Designing a minibinder against the ascorbate-specific PTS system EIIA component

The target is the ascorbate-specific PTS system EIIA component from Erysipelothrix sp.

Target sequence: MFEIVKAKHIQILDRVDSWESAVKLAAEPLLKGDYIEPRYVDAIFENTKKMGPYYVLAHNIAMPHAGVDDGVLKQQVSLLILKEPIKFSEDGFEVRLVFLLAATDNHSHLETLRHLANVFSDDAMIDALIASDDVQTAASLLNNH

Starting binder sequence: MSEEARRVIRSGFSGALDSEEALERKLRELRKAGVPDEPLEFWLEYPSFMEEEYKGDSPEARRKRSSYRKIAEFLKELLREQRRRRRR

This is the structural model for those sequences.
């Protein structure tokens, strides 16, 4: 079983002030676990300013990330679940699931995307994640799919 | 990057899977907007994975898989075209 997201790296919150706050909060478990350096968060912000929020591909879902050389120490994913949505841009999708991706090489990055795409192809799975009130349940939904 | 490219990136594929006409409209926007390689490279593999993993036999499910295939094929060609233009 490939474990995409550990329960300790999942947060469920009612709301946050902005997409920047969401990214910072999603990064906290990975910073504390030494999976990423603070400069990785800076790189996500810089990439978003430079290219826009290209990692928001569908309703409800954002996959913020930066490059493999931007301060990733170990591969990991965190998830922030929001009961009140945010937007990464005025005209963009409402986002309730923020998957922060940290990859040490492009191969592991693609494997993460493949597994997440499997999850996201199931609308009932997305609804169940958004409705979760328990991080262990959310982790089980992602990791057992 | 142009303001048009920023606008196209901000909207993602919003509404593009609703109909074949909406999909074709989005793809025309992408070609005209001049989106940089990096967002296109990130996008490239996602619709291919979605086509492979999206289940179901309903007309809607089949339409969505077809749309993802079209998006993936389009992005591959667009990247090829952009790379060719820069090499000249």

Every structure and outcome here is a computed prediction about the interface, and none is a laboratory measurement.

Binder loop residue F13 only grazes target L57 and F93. Does F13->L leave affinity intact? Yes, predicted affinity holds, and the starting design remains the baseline, the best design so far. Leucine makes no lasting contact, which suggests the ring contributes little.

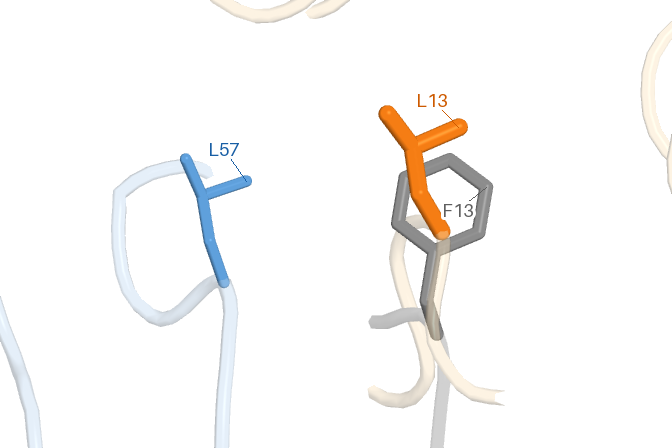
F13->L beside target L57, with the old side chain gray, the new one orange and the target blue. Dashes in these pictures mark polar contacts in a single prediction; the discussion ignores those that don't recur across predictions.

What does F13->R, at the same lightly touching position, do to binding? It impairs predicted binding. The mutant cannot be placed reliably on the target, perhaps because a charge suits the hydrophobic neighbors poorly.

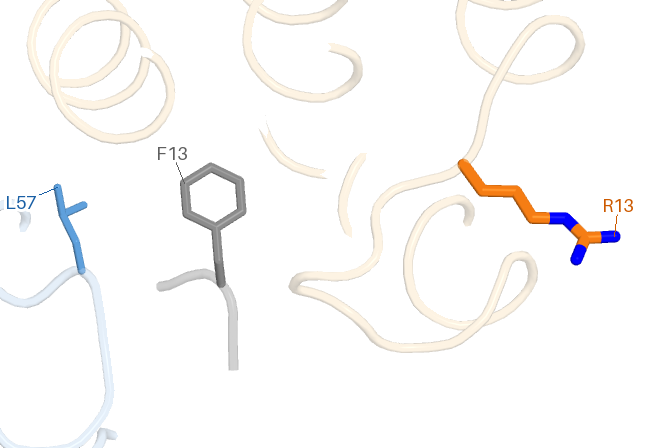
F13->R, laid onto the earlier pose, near target L57.

Binder E53, on helix 3, touches target A117 and N118 and hydrogen bonds to N118 and, through its backbone, S121. Is the E53->R mutant a better binder? No, it is predicted to be on par. Arginine also bonds to target N118 and S121, so reach may matter more than charge.

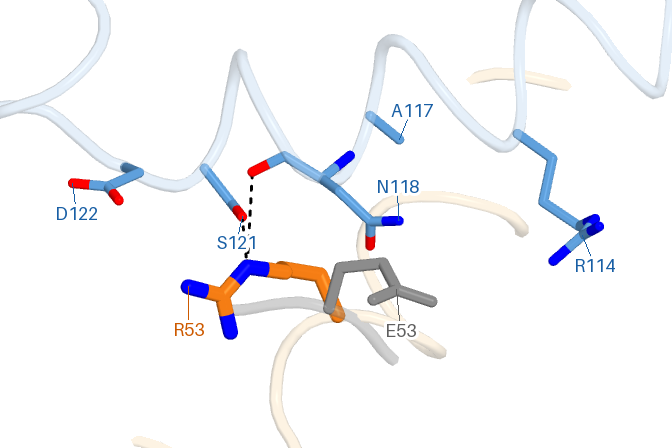
E53->R near target A117, N118 and S121.

Binder E38 touches target M51, while binder F42 nestles among target Y54, Y55, L57, M63, H65 and L113. True or false: E38->R with F42->L would outperform the baseline? False, the pair is predicted to underperform. With no dependable pose, contacts cannot explain the loss, and neither mutation can be blamed alone.

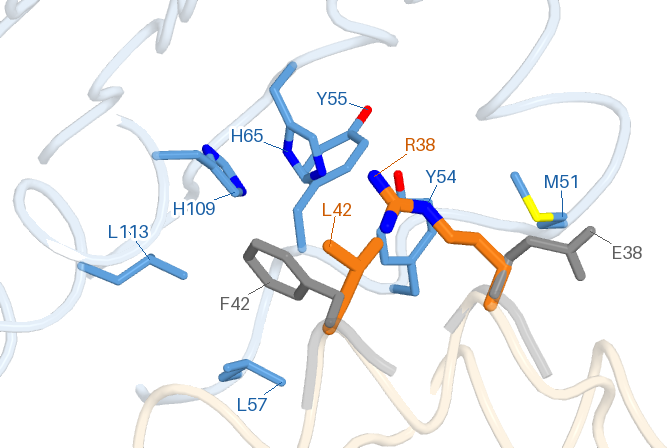
F42->L and E38->R, laid onto the earlier pose, near target M51, Y54 and H65.

Binder loop residue S14 touches target F93, and binder E60, on helix 4, has no stable partner. Is S14->K with E60->R likely to strengthen binding? Yes, by prediction, and both enter the baseline. K14 rests against target G92 and F93 and bonds to the G92 backbone, despite the nearby positive charge of target K87. R60 forms a salt bridge with target D123. Either could account for the gain.

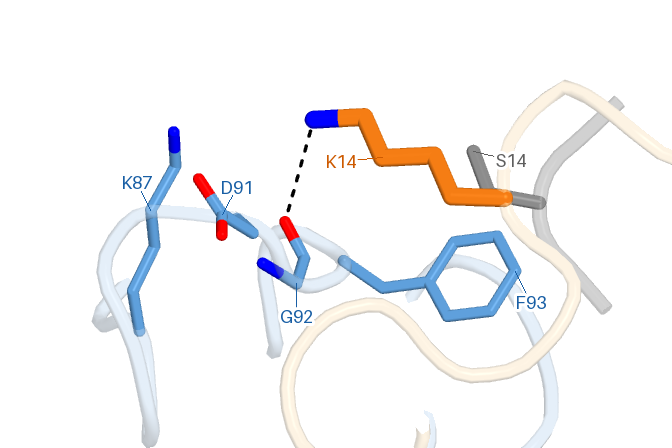
S14->K near target K87, G92 and F93.

Binder F49 lies against target L110, L113 and R114, and binder E53 against target A117 and N118. Gain, loss or no change from F49->D with E53->Y? A predicted loss. D49 keeps only target R114, and Y53 only target N118. Lost hydrophobic contact is a plausible cause, though the mutations are not separated.

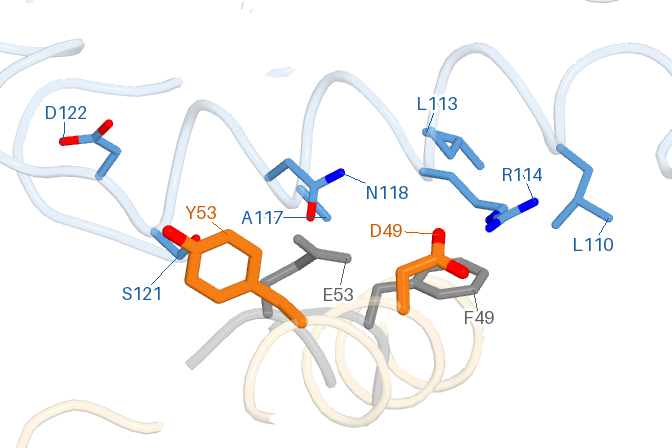
F49->D and E53->Y near target L110, L113, R114 and N118.

Binder Y46, on helix 3, covers target L57, M63 and F120. Does Y46->R leave affinity intact? No, predicted affinity drops. Arginine retains only L57, probably because a charged chain cannot replace a ring on this nonpolar patch.

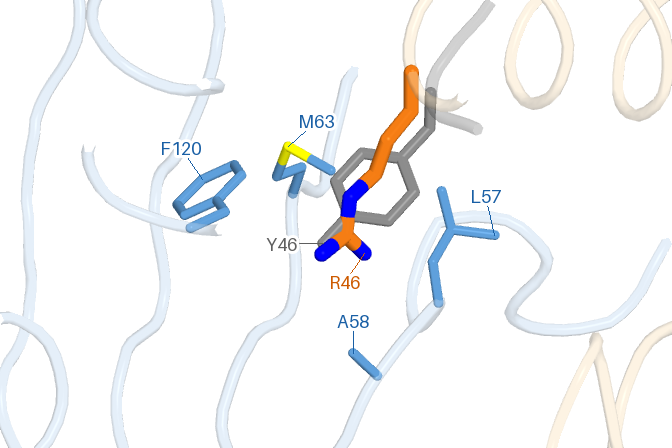
Y46->R near target L57, M63 and F120.

Binder S11, on helix 1, touches target D91. What does S11->Q do to binding? It enhances predicted binding and joins the baseline. Glutamine touches the same residue, so the contacts leave the gain unexplained.

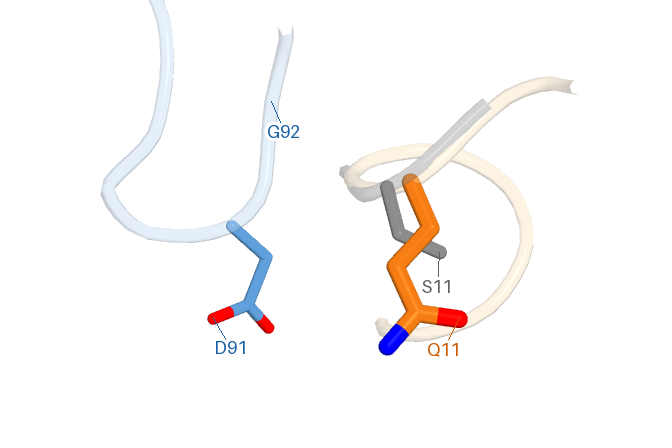
S11->Q near target D91 and G92.

The binder's own Y54, in a loop, leans on target S121. Is the Y54->T mutant a better binder? Yes, it is predicted to be, and it becomes the baseline. Threonine hardly reaches S121, but binder E53 regains a backbone bond to it, lost when K14 and R60 arrived, and binder K64 forms a salt bridge with target D123. Removing bulk may let these neighbors settle closer.

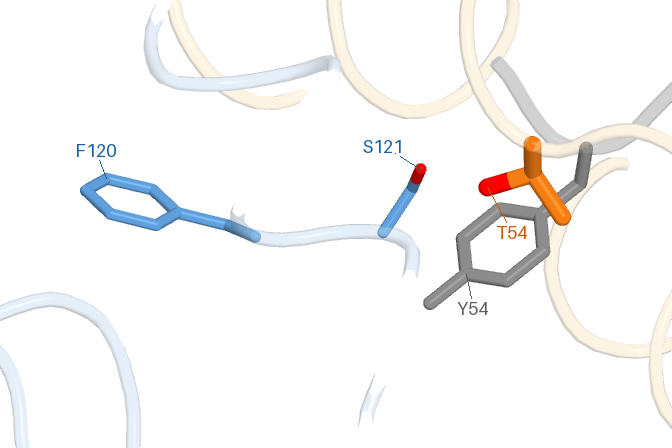
Binder Y54->T near target F120 and S121.

Binder F42 fills the pocket around target Y54, M63 and H65, and binder R60 pairs with target D123. True or false: F42->M with R60->A would outperform the baseline? False, the prediction is a tie. Methionine touches only target Y54, and alanine loses the salt bridge. A new bridge from binder E38 to target K50 might compensate, but the contacts do not readily explain the tie.

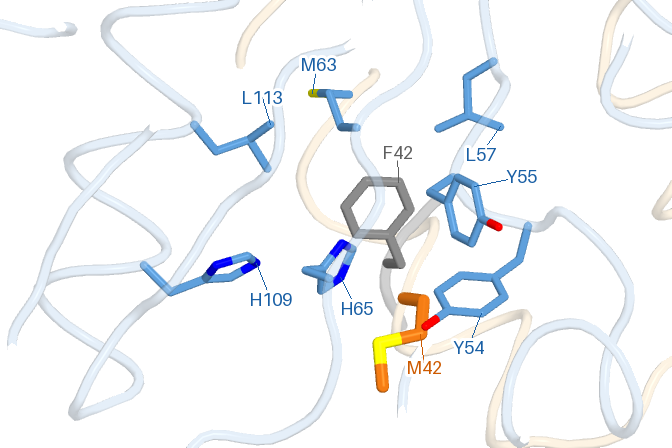
F42->M among target Y54, Y55, M63 and H65.

Binder E53 again engages target A117, N118 and S121. Is E53->I likely to strengthen binding? No, it is predicted to weaken it greatly. Isoleucine touches only N118 and loses the hydrogen bonds, while binder M50 leaves target F120 and the K64 salt bridge breaks. A short, beta-branched side chain probably fits this helical position badly.

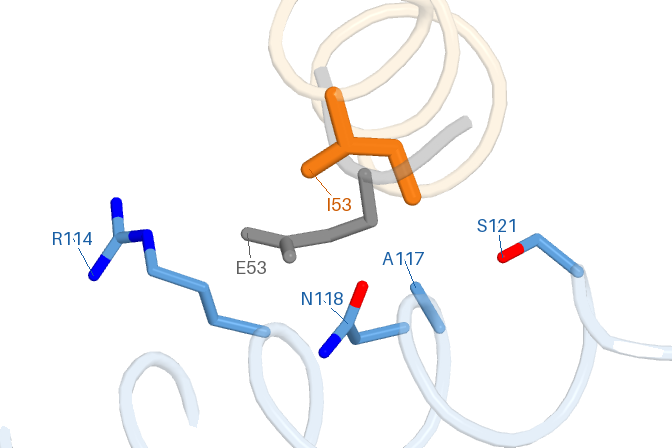
E53->I near target A117, N118 and S121.

Binder K14 touches target G92 and F93 and bonds to the G92 backbone. Gain, loss or no change from K14->H? A predicted loss. Histidine keeps only F93, and binder R10 loses its backbone bond to target S89. Lysine's flexible reach may help secure this target loop.

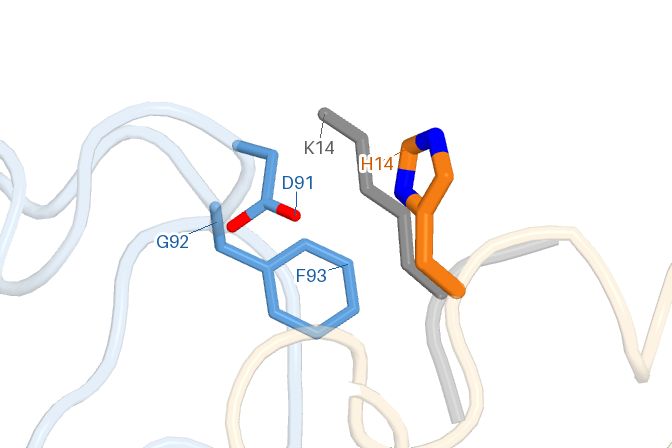
K14->H near target D91, G92 and F93.

Binder E52, on helix 3, forms a salt bridge with target R114. Does E52->I leave affinity intact? Yes, modelled affinity is about the same, and the baseline stays. Isoleucine finds no regular partner, so the bridge appears dispensable.

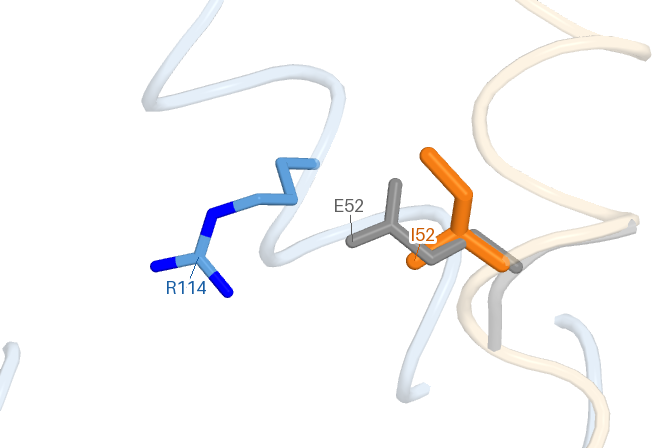
E52->I beside target R114.

The ring of binder F49 spans target L110, L113 and R114. What does F49->V do to binding? It severely impairs predicted binding. Valine touches target R114 and A117 but misses both leucines, suggesting that hydrophobicity without reach is not enough.

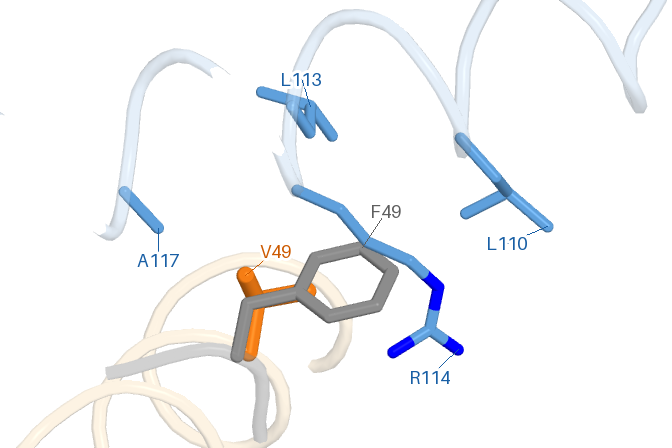
F49->V near target L110, L113, R114 and A117.

Binder E45 touches target L110, while binder K64 bonds to the target S121 backbone and pairs with D123. Does E45->K with K64->P make a better binder? No, it is predicted to be far poorer. K45 just brushes target N106 and H109, P64 makes no lasting contact, and distant bonds to target S89 and G92 vanish. Proline may disrupt helix 4, but the charge reversal could also matter.

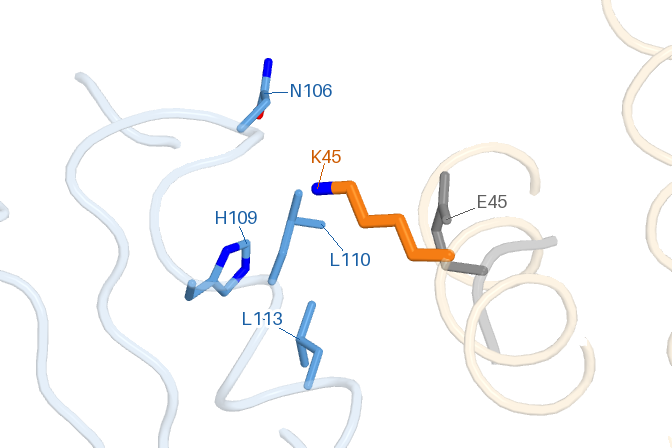
E45->K near target N106, H109 and L110.

Binder K14 holds target G92 and F93, and binder F49 covers target L110, L113 and R114. True or false: K14->G with F49->I would outperform the baseline? False, it is predicted to fall far short. Glycine loses the G92 bond and only skims target L57 and F93, while isoleucine trades target L110 for A117. Earlier single mutants suggest both positions are sensitive, so either could be responsible.

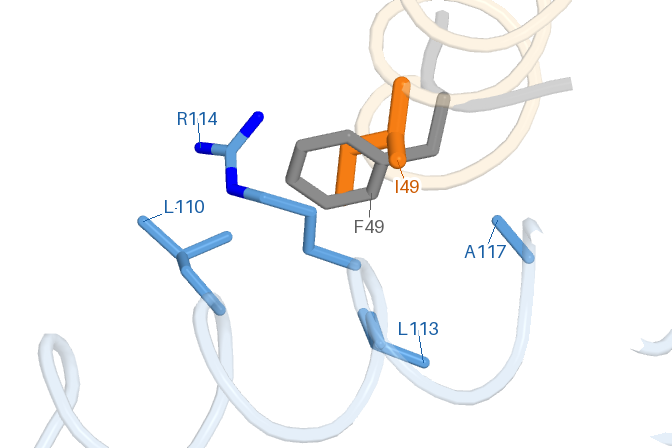
F49->I near target L110, L113, R114 and A117.

Binder F13 still grazes target L57 and F93, and binder E53 engages target A117, N118 and S121. Is F13->P with E53->F likely to strengthen binding? Yes, stronger binding is predicted, and both enter the baseline. Proline sits firmly against L57 and F93. F53 lies across target R114, A117 and N118 and keeps the backbone bond to S121, while binder Y46 and F49 also reach A117. A stiffer loop and broader aromatic cover may both help, but neither is tested alone.

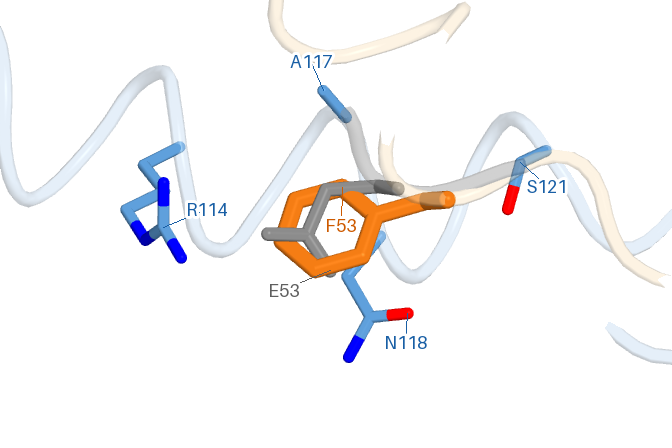
E53->F near target R114, A117, N118 and S121.

Binder R10 bonds through its backbone to target S89 and pairs with target D91, while binder F53 covers target R114, A117 and N118. Gain, loss or no change from R10->N with F53->Y? Essentially no predicted change, so the baseline stands. N10 keeps the backbone bond but loses the salt bridge, and Y53 adds a hydrogen bond to R114. The effects may cancel, or both may be small.

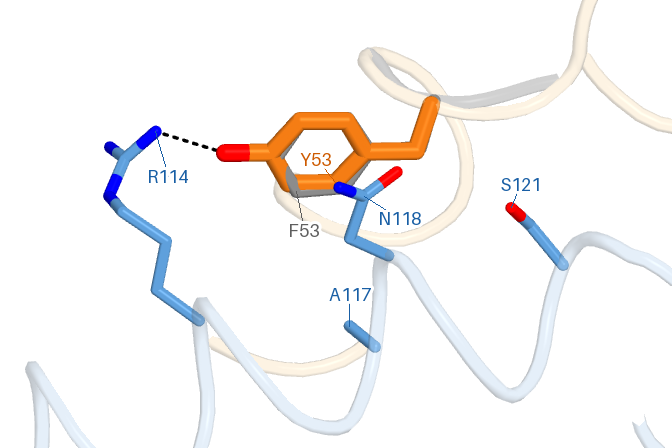
F53->Y near target R114, A117 and N118.

The best design carries S11->Q, F13->P, S14->K, E53->F, Y54->T and E60->R, and is predicted to bind far better than the start.

Final binder sequence: MSEEARRVIRQGPKGALDSEEALERKLRELRKAGVPDEPLEFWLEYPSFMEEFTKGDSPRARRKRSSYRKIAEFLKELLREQRRRRRR

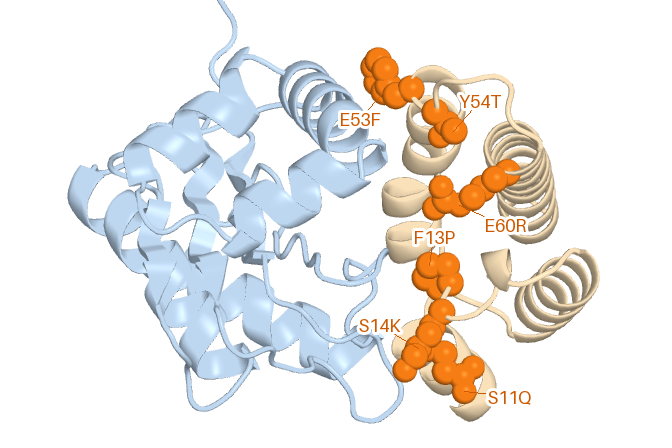
The final complex, with the target pale blue, the binder pale orange and the side chains that differ from the start as orange spheres.

The predictions favor a binder whose helix 3 lays large hydrophobic side chains, F42, W43, Y46, F49, M50 and F53, across the target surface around Y54, L57, L113, A117 and F120. Rings look especially valuable at binder positions 46 and 49. Position 42 accepts methionine in one paired mutant, and position 53 accepts long polar or aromatic side chains.

At the binder's edges, they favor glutamine at 11, lysine at 14 reaching the target G92 backbone, and the smaller threonine at 54. Proline at 13 and arginine at 60 belong to favorable pairs, though individual salt bridges often seem expendable. The predictions argue against beta-branched residues at binder positions 49 and 53, arginine at 13 or 46, histidine at 14, and lysine at 45 combined with proline at 64.